# Mutating a helical minibinder against a methyl-accepting chemotaxis protein

The target is a methyl-accepting chemotaxis protein from Gammaproteobacteria, possibly a single domain of it: MEKSISTREAAQKACTIASETVASAAKGREVIDKVLETSSHINTSVNEVSKQIDLLNQQSKSIESIISTISGIADQTNLLALNAAIEAARAGEQGRGFAVVADEVRQLAARTSTSTNEIVSVIKHNSDITSKITQTVSVVSGKAVAGQDQANIIADVIKEIIEDANSVSDTVKSLSI

The starting design is a 63-residue minibinder with two helices: MSREERKEELIERLEEAIDALEDLIKEADDDDNEDFGDMKVAFEEFKENLYELVEILKEIEDD

The site spans two helical stretches of the target, from Ala10 to Val35 and from Gly147 to Leu175. It mixes small residues (Ala14, Ala25, Gly28), larger hydrophobic ones (Ile17, Ile161, Val168) and polar or charged ones (Lys13, Thr21, Ser24, Gln150, Glu160, Asp164).

Every structure and every effect on binding described here comes from computation, not from experiment. Each mutant is made from, and compared with, the best design so far, called the incumbent. Mutations always refer to the binder.

## N33T + M39W

The mutant N33T + M39W is predicted to bind worse than the starting design. It puts a β-branched threonine in a binder loop and replaces a flexible methionine in helix 2 with a bulky tryptophan. Neither design can be placed reliably on the target, so contacts cannot explain the result, and neither mutation can be singled out.

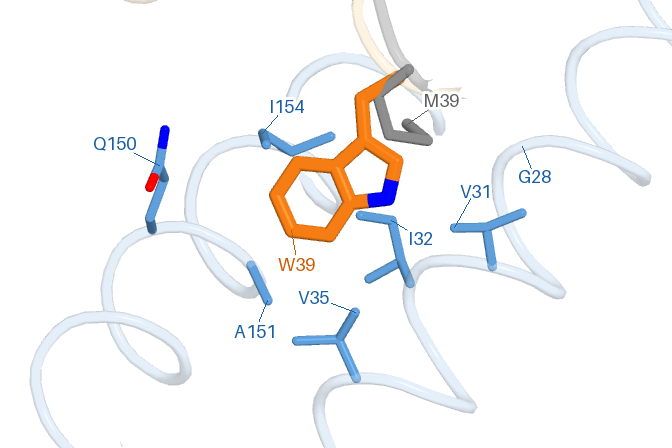
M39W near target Gly28, Val31, Ile32 and Ile154, with the old side chain in gray, the new one in orange and target residues in blue. Each close-up shows one of several predicted models, with close polar atoms joined by dashes; the discussion ignores those that don't recur across predictions.

## R3E

R3E is predicted to be neutral. It reverses a charge near the start of binder helix 1, where glutamate generally suits the helix dipole. The binding mode is uncertain with either residue, and the starting design remains the incumbent.

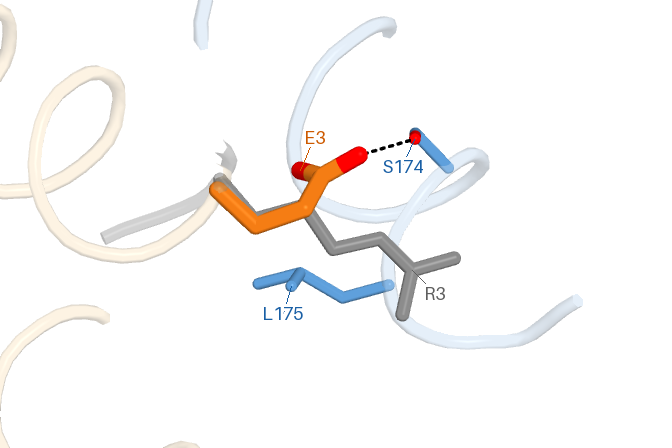
R3E with target Ser174 and Leu175.

## I60Q

I60Q is expected to hurt binding. Near the end of binder helix 2, a hydrophobic side chain gives way to a polar amide. The loss of nonpolar surface may matter, but without a dependable model of either complex this is only a guess.

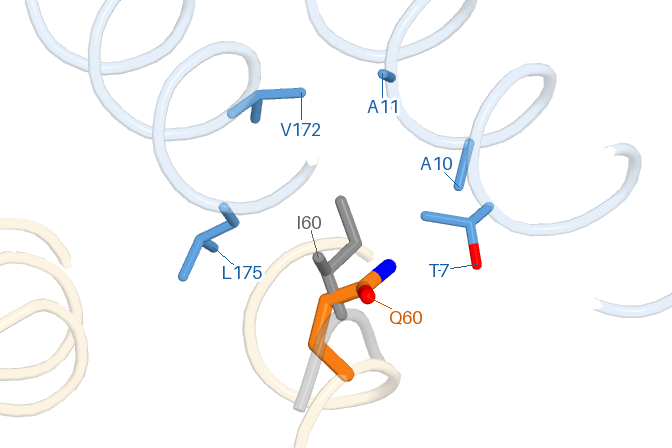
I60Q among target Thr7, Ala10, Ala11, Val172 and Leu175.

## R3A + L14Y

The pair R3A + L14Y is computed to be unfavorable. Both mutations lie in binder helix 1, one removing a positive charge and the other replacing leucine with a larger, partly polar ring. The binder still has no well-defined position on the target, so the cause is unresolved.

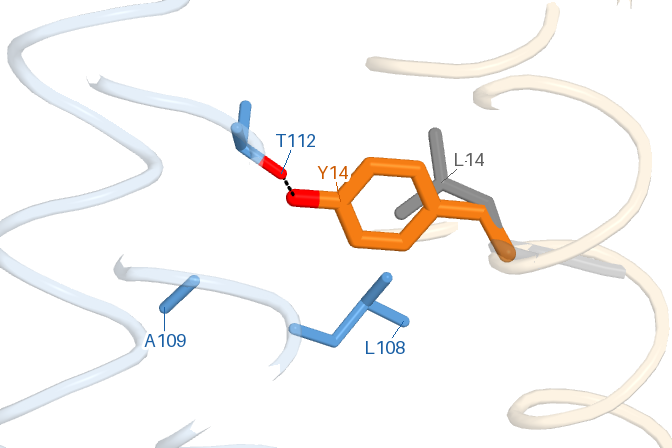
L14Y with target Leu108, Ala109 and Thr112, the old binder superimposed on the new pose.

## A17R + F46L

A17R + F46L is predicted to bind far better, and it becomes the incumbent. For the first time, the binder has a well-defined place on the target. In binder helix 1, Arg17 lies against target Glu160 and Ile161 and forms salt bridges with Glu160 and Asp164. In helix 2, Leu46 rests on target Thr21, Ser24 and Ala25.

Arginine suits this spot because the two target acids are a helical turn apart, within reach of one broad guanidinium group, whereas alanine offers neither length nor charge. Still, the mutations arrive together, so the gain cannot be assigned to either alone.

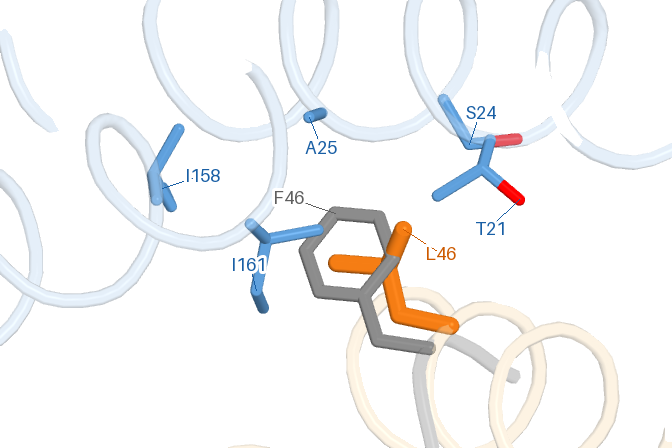
F46L beside target Thr21, Ser24, Ala25, Ile158 and Ile161.

## L46Y

L46Y is expected to help. Binder Tyr46 gives up the leucine's contact with target Thr21, keeps Ser24 and Ala25, and reaches Ile161 on the other target helix. It also forms a hydrogen bond to the backbone of Ser24. The likely advantage is a side chain long enough to span both helices while supplying a polar group.

Elsewhere, binder Phe36 gains a contact with target Gln150, and binder Glu61 forms a salt bridge with target Lys3. The incumbent now carries Arg17 and Tyr46.

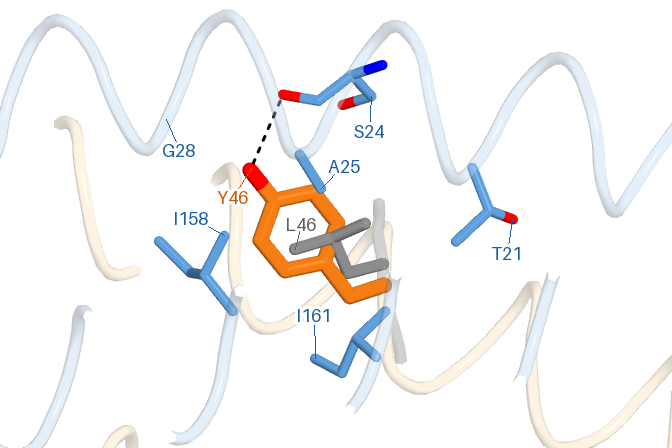
L46Y with target Thr21, Ser24, Ala25, Gly28, Ile158 and Ile161.

## R17K + I56A

R17K + I56A is predicted to be strongly deleterious. Binder Lys17 preserves the arginine's contacts, including the salt bridges to target Glu160 and Asp164. In helix 2, binder Ile56 covers target Ala10, Lys13 and Ala14, while alanine reaches only Ala14.

Other contacts shift too. Binder Leu14, Ala20 and Asn49 lose target Val168, Val157 and Ile17, respectively, while binder Leu57 gains Val168 and binder Ile60 gains Ala11. Lost hydrophobic bulk at position 56 is a plausible cause, though a cost from lysine cannot be excluded.

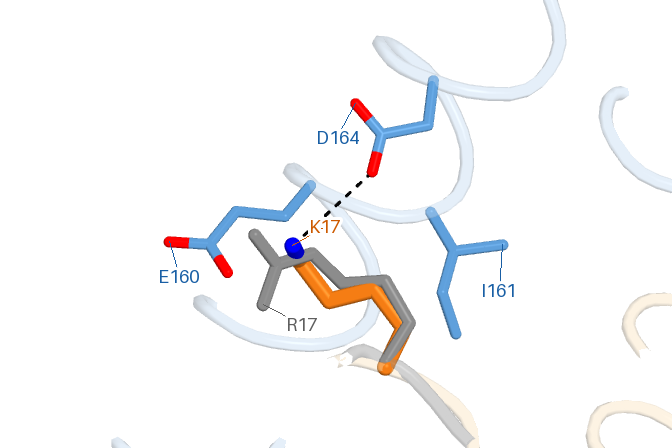
R17K facing target Glu160, Ile161 and Asp164.

## R17Y + D63Y

With R17Y + D63Y, the design is predicted to bind far worse. It no longer has a trustworthy placement, so its new contacts cannot be read. In the incumbent, binder Asp63 is the final residue and has no lasting partner, whereas Arg17 pairs with target Glu160 and Asp164. Uncharged tyrosine cannot make those salt bridges, which makes position 17 the likelier culprit, although it is not tested alone.

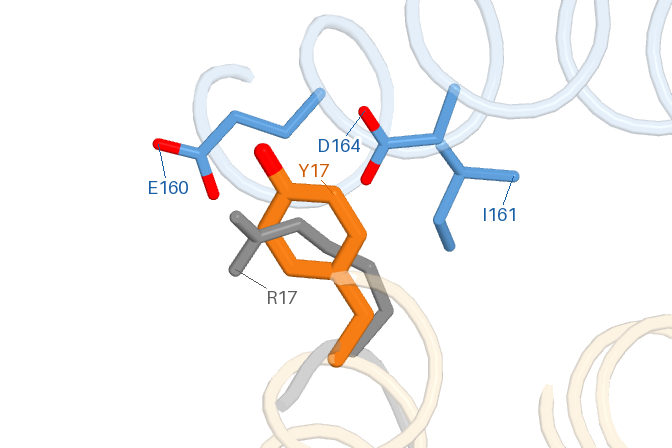
R17Y with target Glu160, Ile161 and Asp164, the mutant superimposed on the earlier design's pose.

## E61Q

Predicted binding is essentially unchanged by E61Q. Near the end of binder helix 2, the amide loses glutamate's salt bridge to target Lys3 and finds no stable replacement. An ion pair at the edge of an interface often contributes little, because water solvates both partners well, and that may apply here. The incumbent keeps Glu61.

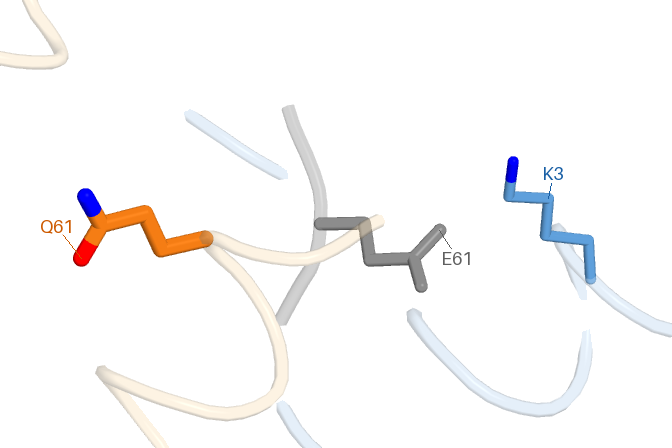
E61Q and target Lys3.

## E45N + I60V

E45N + I60V is computed to make little difference, and it is not carried forward. In helix 2, binder Glu45 only grazes target Ser24, and asparagine makes no persistent contact. Binder Val60 loses the isoleucine's contacts with target Ala10 and Leu175, and binder Leu10 loses target Thr171. These contacts appear dispensable, unless the two mutations offset each other.

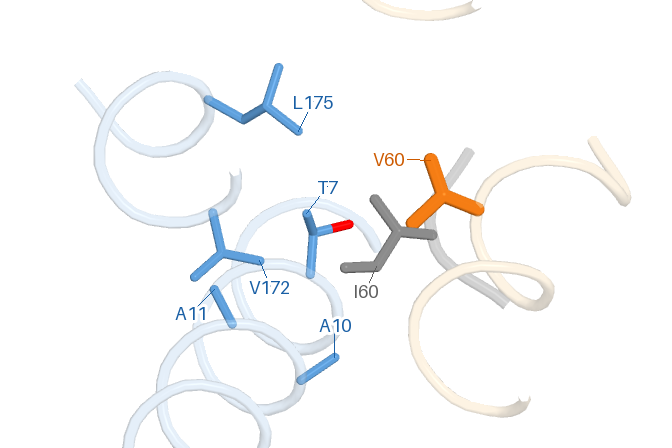
I60V near target Thr7, Ala10, Ala11, Val172 and Leu175.

## N49S

N49S is expected to hurt binding greatly. In the middle of helix 2, binder Asn49 sits against target Ile17 and hydrogen-bonds to Thr21. The shorter serine only brushes both. On helix 1, binder Leu10 also loses target Asp164, and binder Ala20 loses target Val157.

This single mutation ties the effect to position 49. Polarity alone seems insufficient: the side chain probably needs enough reach to deliver its polar group to the target's hydroxyl.

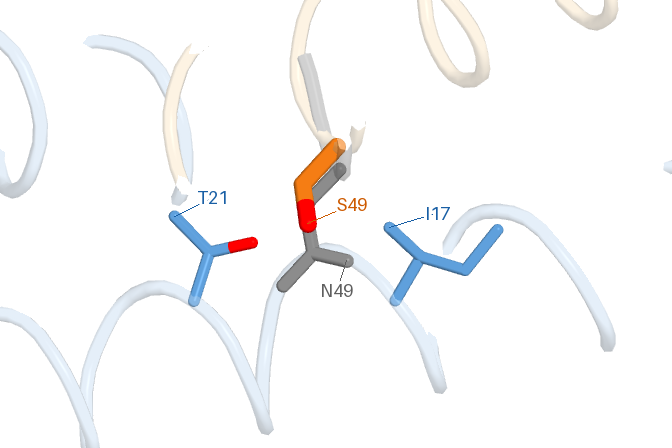
N49S opposite target Ile17 and Thr21.

## E52A + I60P

The combination E52A + I60P is computed to be highly unfavorable. Binder Glu52 forms a salt bridge with target Lys13 and leans on Ile17, while alanine keeps only a faint contact with Ile17. Binder Pro60 loses target Ala10 and Leu175. Binder Leu10 also parts from target Asp164, and target Lys3 trades its salt bridge with binder Glu61 for a contact with Asp62.

Proline lacks the backbone NH needed for helical hydrogen bonding and may distort the end of helix 2. That would explain why valine at position 60 is tolerated despite losing the same contacts, but E52A may contribute too.

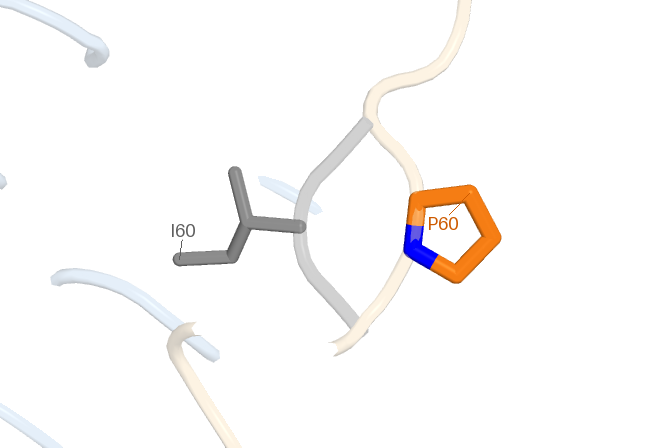
I60P with the old binder superimposed on the new pose, and no target residue near enough to draw.

## L10R

L10R is predicted to bind much worse. In helix 1, binder Leu10 nestles among target Asp164, Ser167, Val168 and Thr171. Arginine retains only Ser167 and Val168 and forms no salt bridge with Asp164. Binder Arg13 loses its hydrogen bond to target Ser167, although binder Leu57 gains target Val168.

This position seems to need compact nonpolar packing. A nearby acid does not ensure that a positive side chain can adopt the geometry to pair with it.

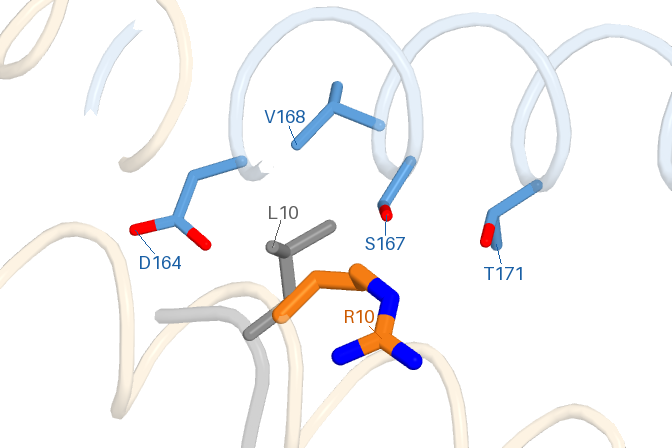
L10R among target Asp164, Ser167, Val168 and Thr171.

## E27T

E27T is expected neither to help nor to hurt. Late in helix 1, binder Glu27 hydrogen-bonds to target Gln150, which the shorter threonine scarcely reaches. The bond may be worth little more than the bonds to water that replace it. The incumbent stands.

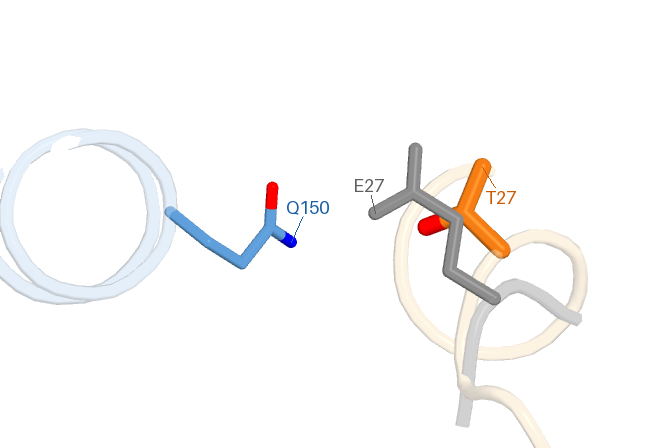
E27T beside target Gln150.

## E52D

The mutation E52D is predicted to be neutral. Shortening this binder side chain by one methylene removes the salt bridge to target Lys13 and leaves only a glancing contact with Ile17. Those interactions therefore seem nonessential. This strengthens the suspicion of proline in E52A + I60P, though aspartate keeps a charge that alanine lacks. Glu52 stays in the incumbent.

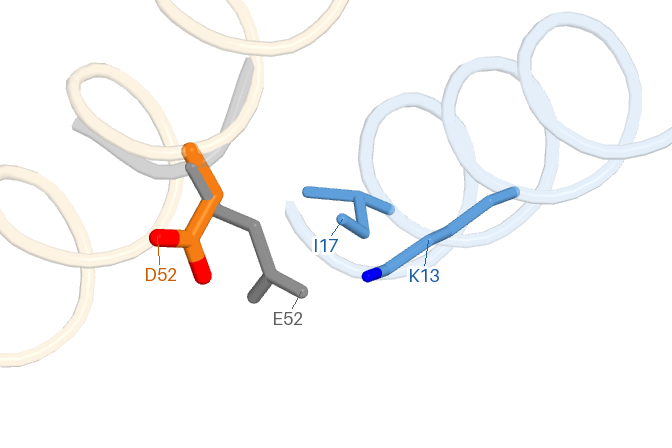
E52D with target Lys13 and Ile17.

## Y46W

Y46W is predicted to be beneficial, and the mutant becomes the incumbent. Binder Trp46 keeps the tyrosine's contacts with target Ser24, Ala25 and Ile161, still hydrogen-bonds to Ser24, and adds Gly28 and Ile158. The salt bridge between binder Glu61 and target Lys3 disappears, a loss that E61Q suggests is cheap.

The small residues on one target helix probably leave room for the broad indole to reach the isoleucines on the other. This fits the progression from leucine to tyrosine to tryptophan. The original phenylalanine is never examined alongside binder Arg17, so its place in that order is unknown.

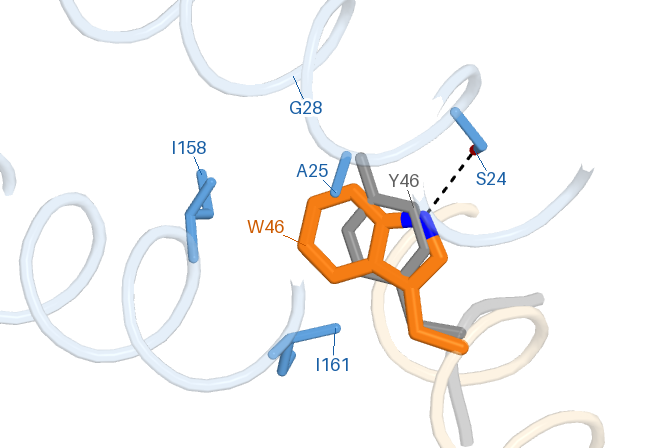
Y46W with target Ser24, Ala25, Gly28, Ile158 and Ile161.

## R3D + L53I

R3D + L53I is predicted to bind about as well as the incumbent, which is retained. Binder Arg3 skims target Ser174 and Leu175, while aspartate settles against Ser174. In helix 2, binder Ile53 keeps the leucine's contacts with target Ile17, Ala18 and Val168 but loses Ala14.

Binder Lys7 gains target Thr171 and Leu175, and binder Ile60 moves from target Ala10 to Thr7. Meanwhile, binder Arg13 loses its hydrogen bond to target Ser167, and binder Leu14 loses target Val168. The gains and losses may roughly cancel.

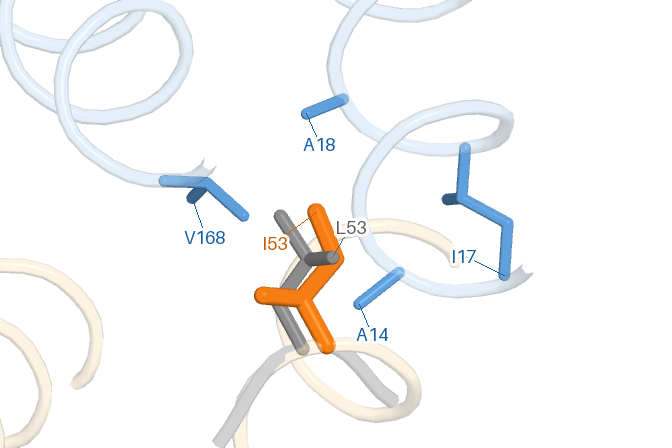
L53I among target Ala14, Ile17, Ala18 and Val168.

## F43M

F43M is computed to be neither favorable nor unfavorable, and it is not kept. In helix 2, binder Phe43 rests against target Ile154, which methionine meets only lightly. Target Val157 switches partners from binder Ala20 to Leu21, and target Ile32 from binder Phe36 to Met39. The surrounding hydrophobic residues seem able to absorb the change.

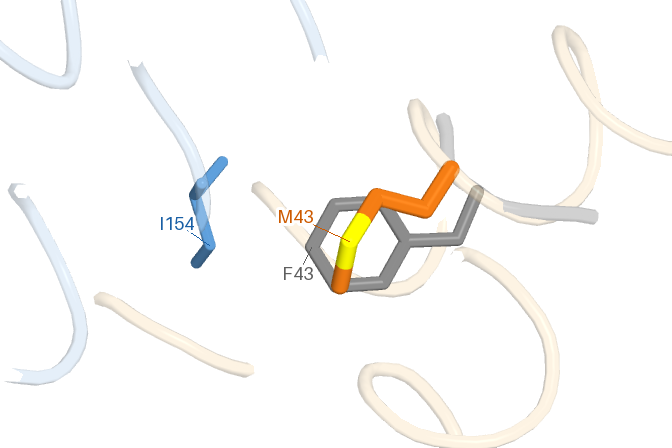
F43M next to target Ile154.

## The final design and what this target wants

The best design carries A17R + F46W relative to the start and is predicted to bind far better: MSREERKEELIERLEERIDALEDLIKEADDDDNEDFGDMKVAFEEWKENLYELVEILKEIEDD

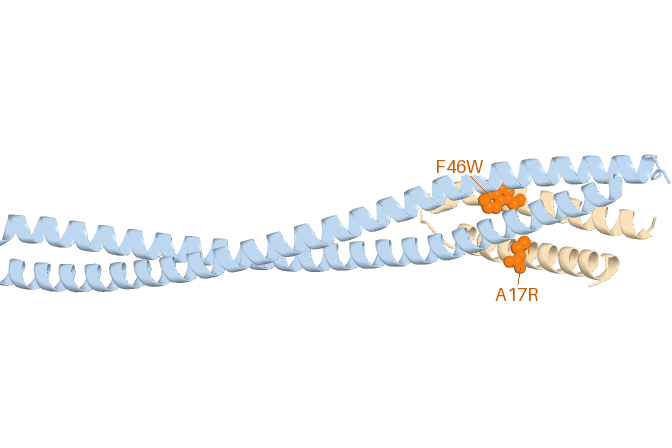
The final complex, with the target in pale blue, the binder in pale orange and the side chains that differ from the start as orange spheres.

On binder helix 1, the predictions favor arginine at position 17, facing target Glu160 and Asp164, although every change there comes with a second mutation. They also favor leucine at position 10, against target Val168 and its neighbors.

On helix 2, they favor a large aromatic hydrogen-bond donor at position 46, with tryptophan the best tried, spanning the target from Ser24 to Ile158 and Ile161. Position 49 favors asparagine, which reaches target Thr21, and position 56 probably needs hydrophobic bulk over target Ala10, Lys13 and Ala14. Binder Leu24, Phe36, Leu50 and Leu53 extend the modelled nonpolar interface.

The polar contacts of binder Glu27, Glu52 and Glu61 appear individually expendable, and positions 43 and 53 accept the hydrophobic replacements tried. The predictions argue against arginine at position 10 and serine at 49. Less directly, through paired mutations, they also discourage removing the charge at 17, shrinking 56 to alanine and placing proline at 60.